Target, the molecular chaperone DnaK (possibly a single domain of it): MAAIIGIDLGTTRSAVAHIKDGEPEIIENSEGERVTPSIVAFDDGERLVGKPAKNQMVTNEENTVKSIKRHMGEDYTVTLEGEEYTPQEISSMILQKLKQDAEDKIGEEVTKAVITVPAHFDDTQRQATKDAGEIAGLEVERILNEPTAASFFSIRIR

Starting nanobody: EVQLVESGGGLVEAGGSLRLSCVASGLIFSRYSLAWFRQVPGQEREFVSHITRKGDKTYYADSVKGRFTISRDNAKNAMYLQMNELKPDDTAVYYCAAEFGWSKNPDNPKYYNFWGQGTQVTVSS

Here is the predicted structure of the unmutated complex.
Amino acid sequence: MAAIIGIDLGTTRSAVAHIKDGEPEIIENSEGERVTPSIVAFDDGERLVGKPAKNQMVTNEENTVKSIKRHMGEDYTVTLEGEEYTPQEISSMILQKLKQDAEDKIGEEVTKAVITVPAHFDDTQRQATKDAGEIAGLEVERILNEPTAASFFSIRIR
Amino acid sequence: EVQLVESGGGLVEAGGSLRLSCVASGLIFSRYSLAWFRQVPGQEREFVSHITRKGDKTYYADSVKGRFTISRDNAKNAMYLQMNELKPDDTAVYYCAAEFGWSKNPDNPKYYNFWGQGTQVTVSS
């Protein structure tokens, strides 16, 4: 049975949760942490996401991107090792790490997600977010407005 | 909708050759690295070969080096596996897989975003 996850794709930090026994449960990433830096880097053709990307960004600024959510829905590209990427493409790399970390902790394949966005996101920004999920191999069941801070992982599977 | 569709499988005698094809739709093909995996029932998927986005690097499992050749044609949204000197141990379902970007672990099936349905290759002795 495929699991469904909830994702908060934040500007600086991202997180993923699983509904377990009717309760949302934040999933720790492969670094043992509840949040993942929203940072992507390329180092000699290798993609780094989250804490590994953050740890090397001072020495690799030209091939490290942070805060990509600020550009969601814009006609914008970032160049990493000579290749241009859109905001949804960069975001998809973050989503793929969250998906992989969730699969490792749940022990099941994850194919479906709900992704939260700011309430002020317009249709173009919401579509870019959905596109990012699809690139990462997720069926985006819903785009939801972000709840306020402490409750943003209260996603229930009906 | 992303689809990867394999073709070219079949029954062949040991020592023979087959050419597998994988045609992709619903994605920007040139942005994906591609691989072939194979699976015998009751076993884990086994890495066969990987080709980078531009086709400038290829990787092979030791068991197929020198016999199999992976290639891609980005204009046709297609990837190929030429399989020569086939052995009964090559009998399996062969899967096409696609990974956005790249990683240092091309042989790990968890890094591939999309998979085909598979094509059966049977090598008789």

The site on DnaK comprises strand and loop residues from Phe42 to Arg47 and from Glu81 to Thr86, together with helical surface at Glu89 to Gln96 and around Ile135. It mixes acidic and hydrophobic side chains. All structures, and all gains or losses in binding, are computed rather than measured. Residues are numbered sequentially along each chain, not by an antibody scheme. Every mutation is in the nanobody, and each mutant is compared with the parent sequence, the best design up to that point.

Y32F+R53K removes a hydroxyl in CDR1 and exchanges one basic residue for another in CDR2. The starting nanobody has no reliable placement on DnaK, so neither old residue has assignable contacts. Predicted binding is reduced. The mutant cannot be placed either, leaving the loss unexplained.

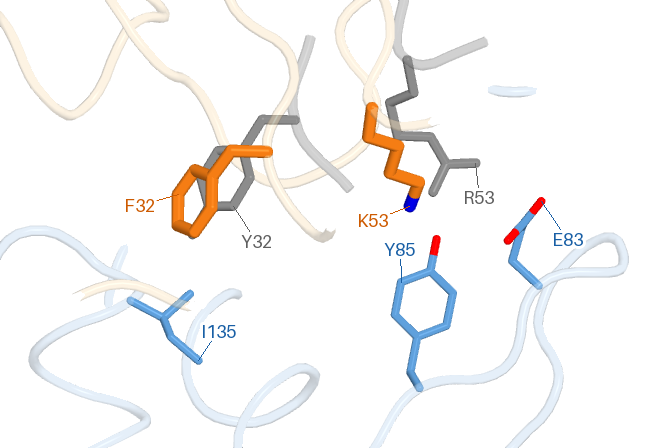
Y32F+R53K near target Glu83, Tyr85 and Ile135, with old side chains in gray, new ones in orange and target residues in blue. These views use one predicted model apiece and draw its polar contacts as dashes; the text counts only contacts that most of the models share.

F114G deletes an aromatic side chain at the end of CDR3, again with no known contacts. This reduces predicted binding. The binding mode remains undefined, though glycine may loosen the base of the loop.

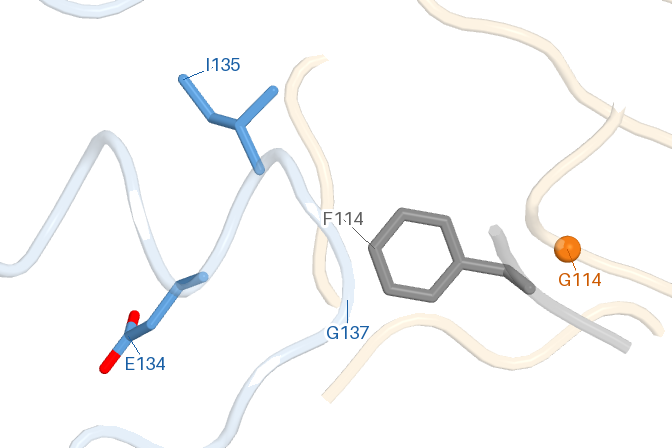
F114G with target Glu134, Ile135 and Gly137.

W102P replaces a bulky CDR3 residue, whose partners are likewise unknown, with proline. Predicted binding is improved. The nanobody now adopts a defined position, with Pro102 against target Phe42. The small nonpolar ring probably suits this aromatic surface and may also stiffen the loop. W102P is carried forward.

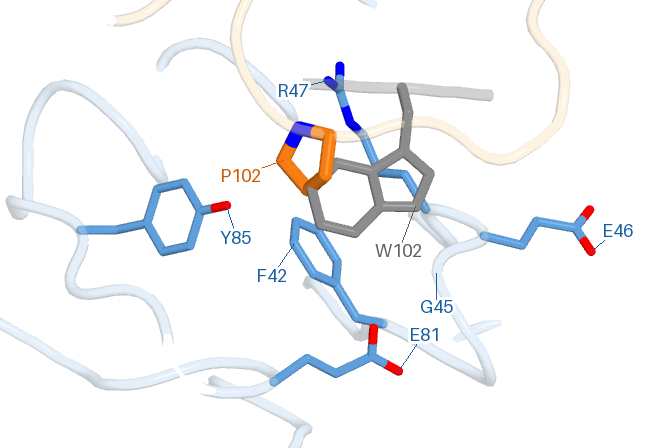
W102P with target Phe42, Gly45 to Arg47, Glu81 and Tyr85.

P102D substitutes aspartate for the proline resting on target Phe42. The result is a large reduction in predicted binding, and the complex is no longer well defined. With neither tryptophan nor aspartate giving a clear placement, this position seems to call for something compact, rigid and nonpolar.

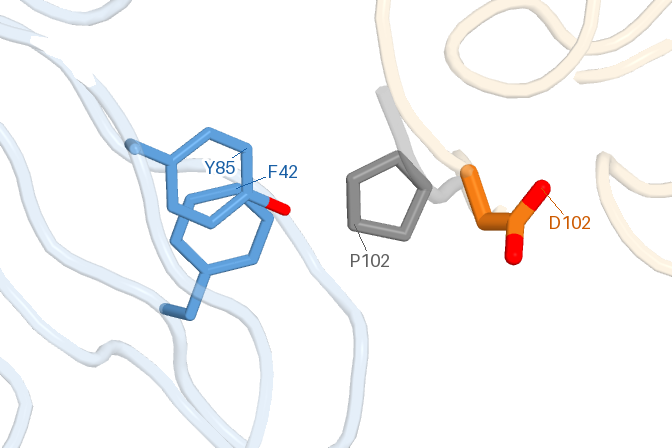
P102D beside target Phe42 and Tyr85.

R31Y alters a CDR1 arginine that forms salt bridges with target Glu83 and Glu89 and a hydrogen bond to the Glu84 backbone. Predicted binding is sharply reduced. No dependable docking remains, plausibly because neutral tyrosine cannot pair with the acidic cluster.

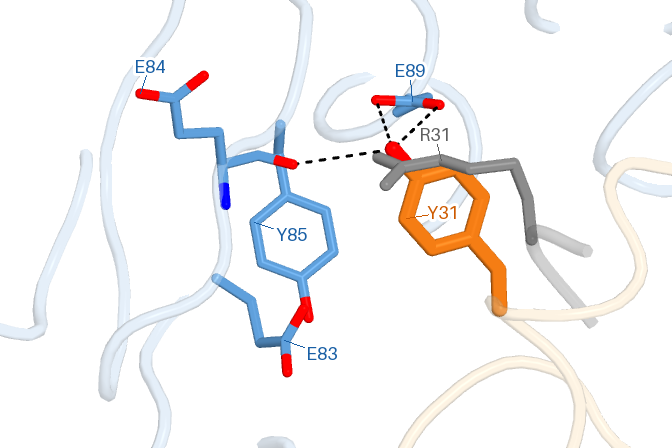
R31Y with target Glu83, Glu84, Tyr85 and Glu89.

K110R changes a CDR3 lysine that lies against target Gln100 and pairs with target Asp104. Predicted binding is essentially unchanged. Arginine keeps the salt bridge but not the Gln100 contact, suggesting that either cation serves in this arrangement. The parent sequence retains lysine.

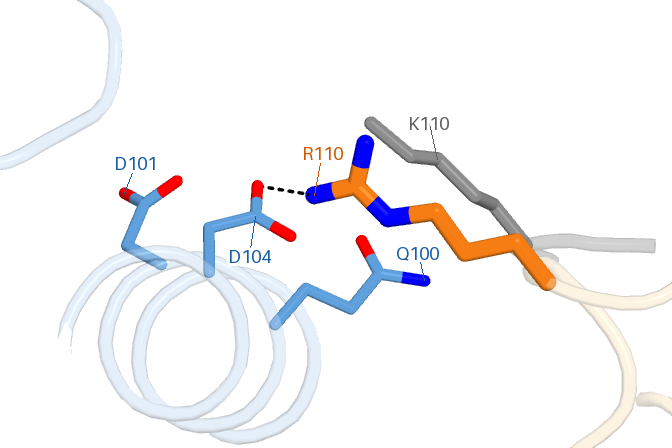
K110R with target Gln100, Asp101 and Asp104.

E99D+Y111F affects two CDR3 residues: Glu99 pairs with target Arg47, and Tyr111 makes a backbone hydrogen bond to target Gln96. The mutant shows reduced predicted binding. Both interactions persist, while Asp99 adds a hydrogen bond to Gln96 and Phe111 meets target Gln100. These contacts do not account for the decline, which cannot be assigned to either mutation.

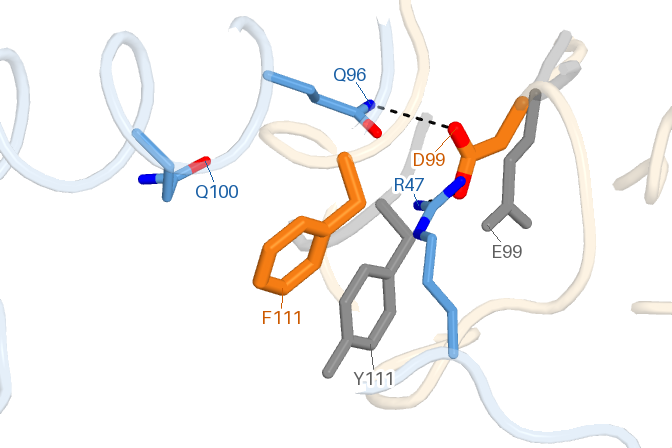
E99D+Y111F with target Arg47, Gln96 and Gln100.

R31E+Y111F reverses the charge facing target Glu83 and Glu89 and removes the hydroxyl from the tyrosine whose backbone bonds to target Gln96. Predicted binding is greatly reduced, and the nanobody loses its defined position. Repulsion between Glu31 and the target glutamates is a likely factor, although Y111F may contribute.

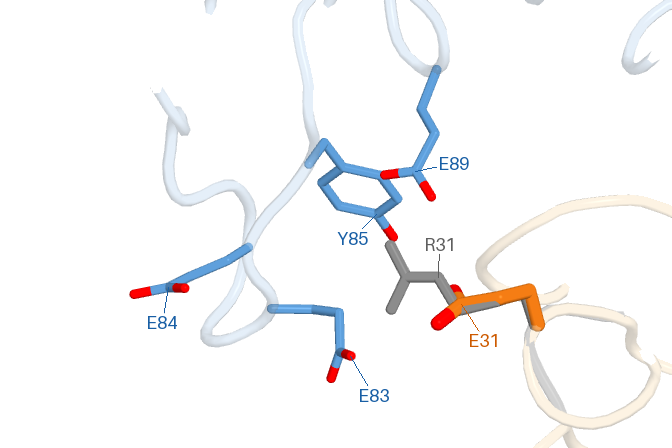
R31E, overlaid on the parent's binding position, with target Glu83, Glu84, Tyr85 and Glu89.

Y32R places a charge where the CDR1 tyrosine only grazes target Ile135. A steep reduction in predicted binding follows. The mutant has no clear placement, perhaps because arginine is a poor neighbor for this hydrophobic side chain.

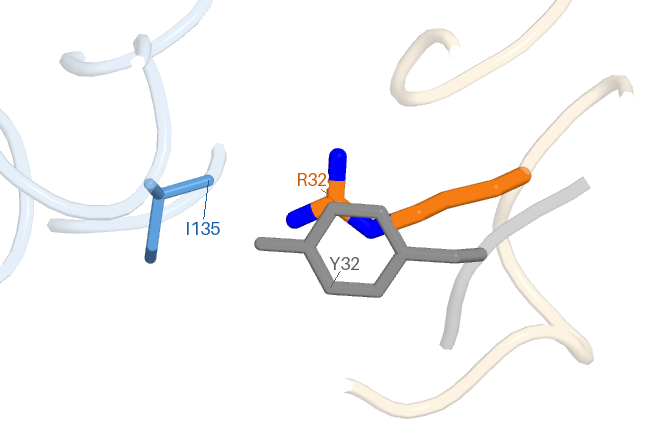
Y32R beside target Ile135.

R31P+R53S removes two arginines, Arg31 from target Glu83, Glu84 and Glu89, and Arg53 from its own salt bridge with Glu83. Predicted binding is strongly reduced. The complex becomes indeterminate, consistent with a need for positive charge here, though the two losses cannot be separated and proline may also distort CDR1.

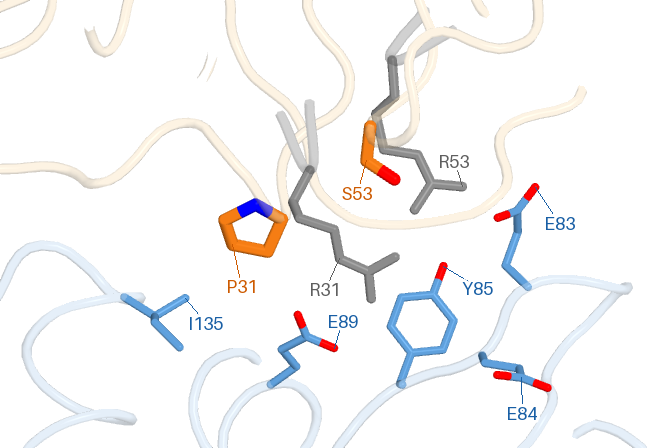
R31P+R53S with target Glu83, Glu84, Tyr85, Glu89 and Ile135.

S103K lengthens a CDR3 residue that makes only glancing contact with target Gly45. It reduces predicted binding and leaves the docking uncertain. So slight an original contact explains little, but a long side chain may fit poorly next to Pro102.

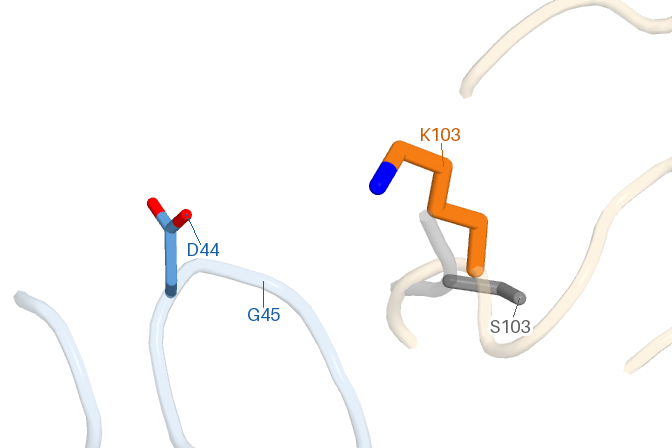
S103K near target Asp44 and Gly45.

Y32W+F100L enlarges the CDR1 ring at the edge of target Ile135 and shrinks a CDR3 side chain. The old Phe100 contacts target Tyr85, Glu89, Met93 and Ile135, and its backbone bonds to target Arg47. Predicted binding is greatly improved. Trp32 now sits against Ile135, while Leu100 keeps Glu89 and Met93 and makes a backbone hydrogen bond to Tyr85. Nanobody Gly101 takes over the backbone bond to Arg47, and nanobody Arg53 gains contact with Tyr85 and a hydrogen bond to the Glu84 backbone. The Glu99 salt bridge and the Lys110 contacts with target Gln100 and Asp104 are lost. The two mutations may be complementary, with tryptophan covering Ile135 as leucine lets CDR3 settle differently, but neither is tested alone. Both enter the parent sequence.

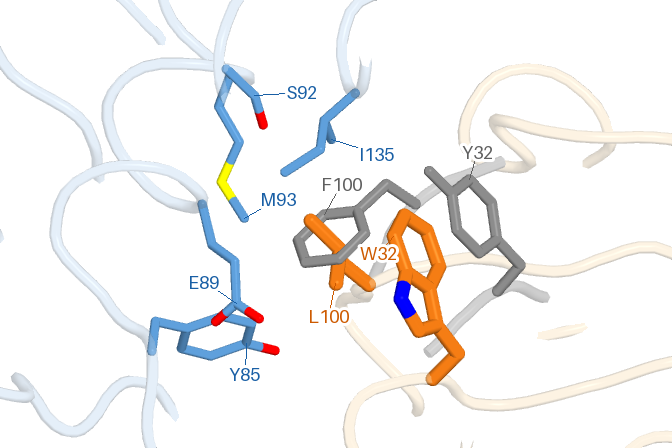
Y32W+F100L with target Tyr85, Glu89, Ser92, Met93 and Ile135.

E99D, this time alone, shortens an acidic residue that now has no persistent partner on DnaK. Predicted binding is improved. Asp99 makes no lasting contact either, but nanobody Asn113 gains a hydrogen bond to target Gln96 and nanobody Lys104 leaves target Gly45. The effect is probably indirect, through the shape of CDR3, and may depend on context, given the earlier result alongside Y111F. E99D is retained.

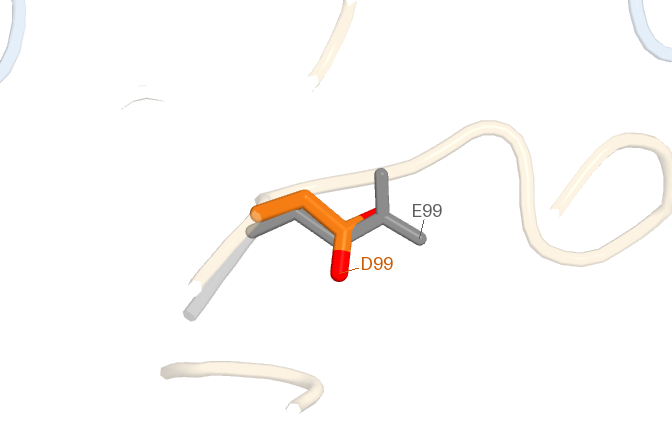
E99D, with no target residue close enough to be drawn.

G101F+N105D changes the CDR3 glycine whose backbone bonds to target Arg47, and an asparagine that lies on target Gly45 and hydrogen-bonds to its backbone and to target Glu46. Predicted binding is heavily reduced, with no reliable placement. A ring may crowd the close approach at position 101, and aspartate may be repelled by Glu46.

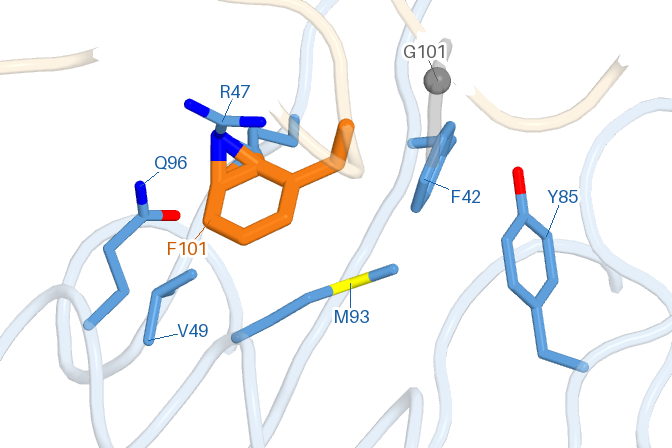
G101F with target Phe42, Arg47, Val49, Tyr85, Met93 and Gln96.

K110R recurs in the current parent sequence, where the lysine only brushes target Glu46. Here predicted binding is reduced. Arg110 contacts target Gln100, makes a backbone hydrogen bond to it and pairs with target Asp104. Meanwhile nanobody Lys104 loses target Asp44 and Glu81, and Asn105 loses its bond to the Gly45 backbone. The new contacts appear to draw CDR3 away from more useful ones.

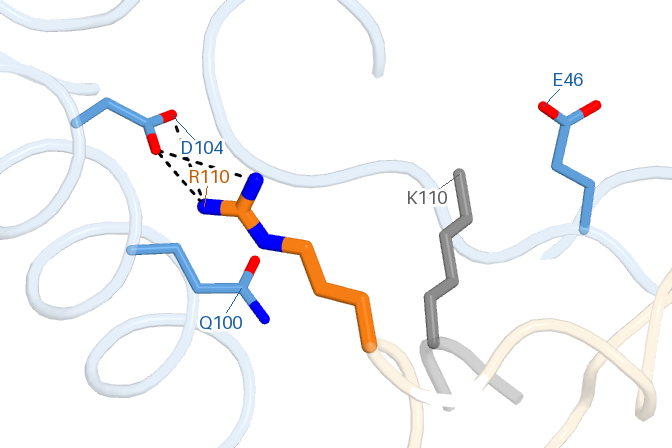
K110R with target Glu46, Gln100 and Asp104.

G101Y+N105D puts tyrosine at the glycine bonded to target Arg47, again with aspartate replacing the asparagine at target Gly45 and Glu46. Predicted binding is markedly reduced and the binding mode dissolves. Crowding and charge repulsion remain plausible, but because both Gly101 mutants carry N105D, the cause is unresolved.

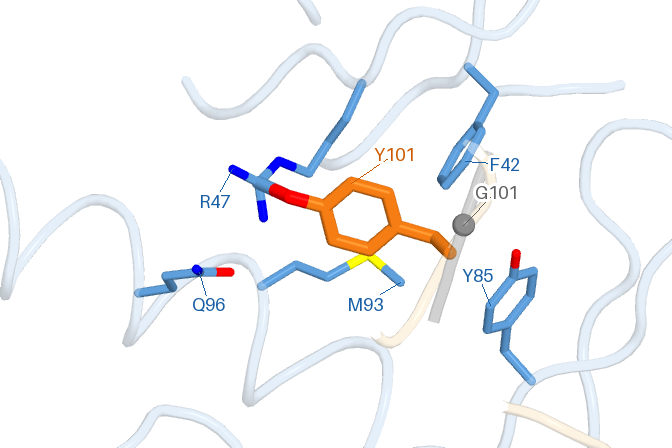
G101Y with target Phe42, Arg47, Tyr85, Met93 and Gln96.

Y111N replaces a tyrosine that now lies along target Arg47 and hydrogen-bonds to its backbone and to target Glu46. The reduction in predicted binding is large. Asn111 makes only a backbone bond to target Gln96. Nanobody Leu100 and Gly101 lose their backbone bonds, and Arg53 trades its bond to target Glu84 for one to Tyr85. New contacts from Asp99 to target Arg47 and from Lys104 to target Glu46 do not compensate. Tyrosine's reach and hydroxyl probably help hold CDR3 in register.

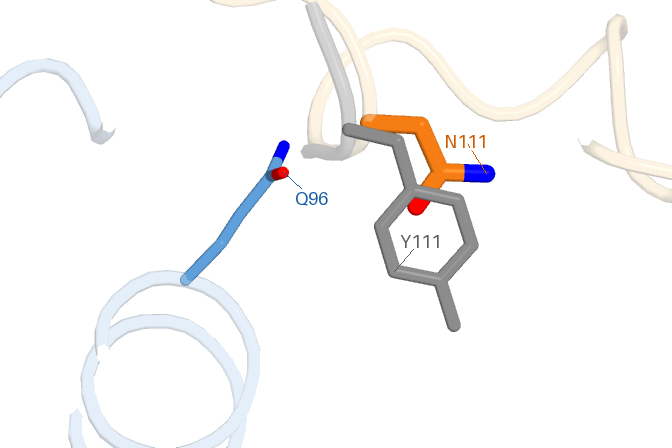
Y111N with target Gln96, the parent overlaid on the mutant's binding position.

Y111W+F114Y enlarges the tyrosine engaging target Glu46 and Arg47, and adds a hydroxyl to the phenylalanine resting on target Ile135. Predicted binding is severely reduced, and no defined complex emerges. Tryptophan may not reproduce the tyrosine's hydrogen bonds, and a hydroxyl may be unwelcome near Ile135, but their effects are not separated.

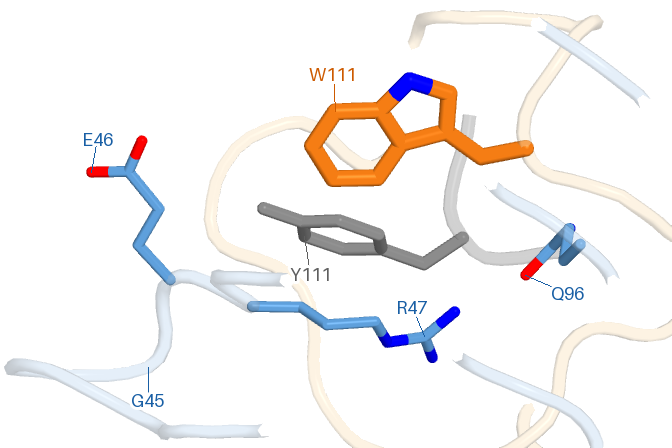
Y111W with target Gly45, Glu46, Arg47 and Gln96.

The best design carries Y32W+E99D+F100L+W102P, with a well-defined modelled interface and predicted binding greatly improved over the start: EVQLVESGGGLVEAGGSLRLSCVASGLIFSRWSLAWFRQVPGQEREFVSHITRKGDKTYYADSVKGRFTISRDNAKNAMYLQMNELKPDDTAVYYCAADLGPSKNPDNPKYYNFWGQGTQVTVSS

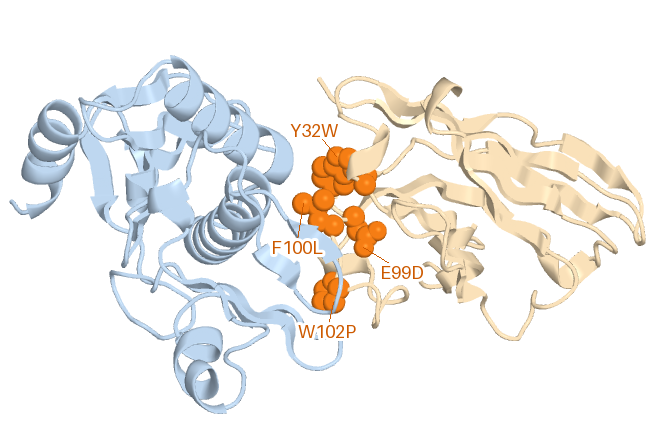
The final complex, with DnaK in pale blue, the nanobody in pale orange and side chains differing from the start as orange spheres.

For this site, the predictions favor basic residues at nanobody positions 31 and 53, where Arg31 pairs with target Glu89, Arg53 lies on target Tyr85, and both bond to the Glu84 backbone. They favor nonpolar cover for target Ile135 from Trp32 and Phe114, with Trp32 accompanied by the smaller Leu100 at target Tyr85 and Glu89. Along the target segment from Phe42 to Arg47, the preferred CDR3 has glycine at 101, compact proline at 102, and neutral hydrogen-bonding side chains at Asn105 and Tyr111. Nanobody Lys104 adds contact with target Asp44 and Glu81, Asn113 bonds to target Gln96 and the Ile135 backbone, and the short Asp99 seems to help indirectly.

The predictions disfavor losing the positive charge at 31, placing charged residues at 32 or 102, lysine at 103, an aromatic residue at 101 combined with aspartate at 105, and replacing Tyr111. Extra salt bridges appear to offer no advantage when they displace CDR3 from its backbone hydrogen bonds.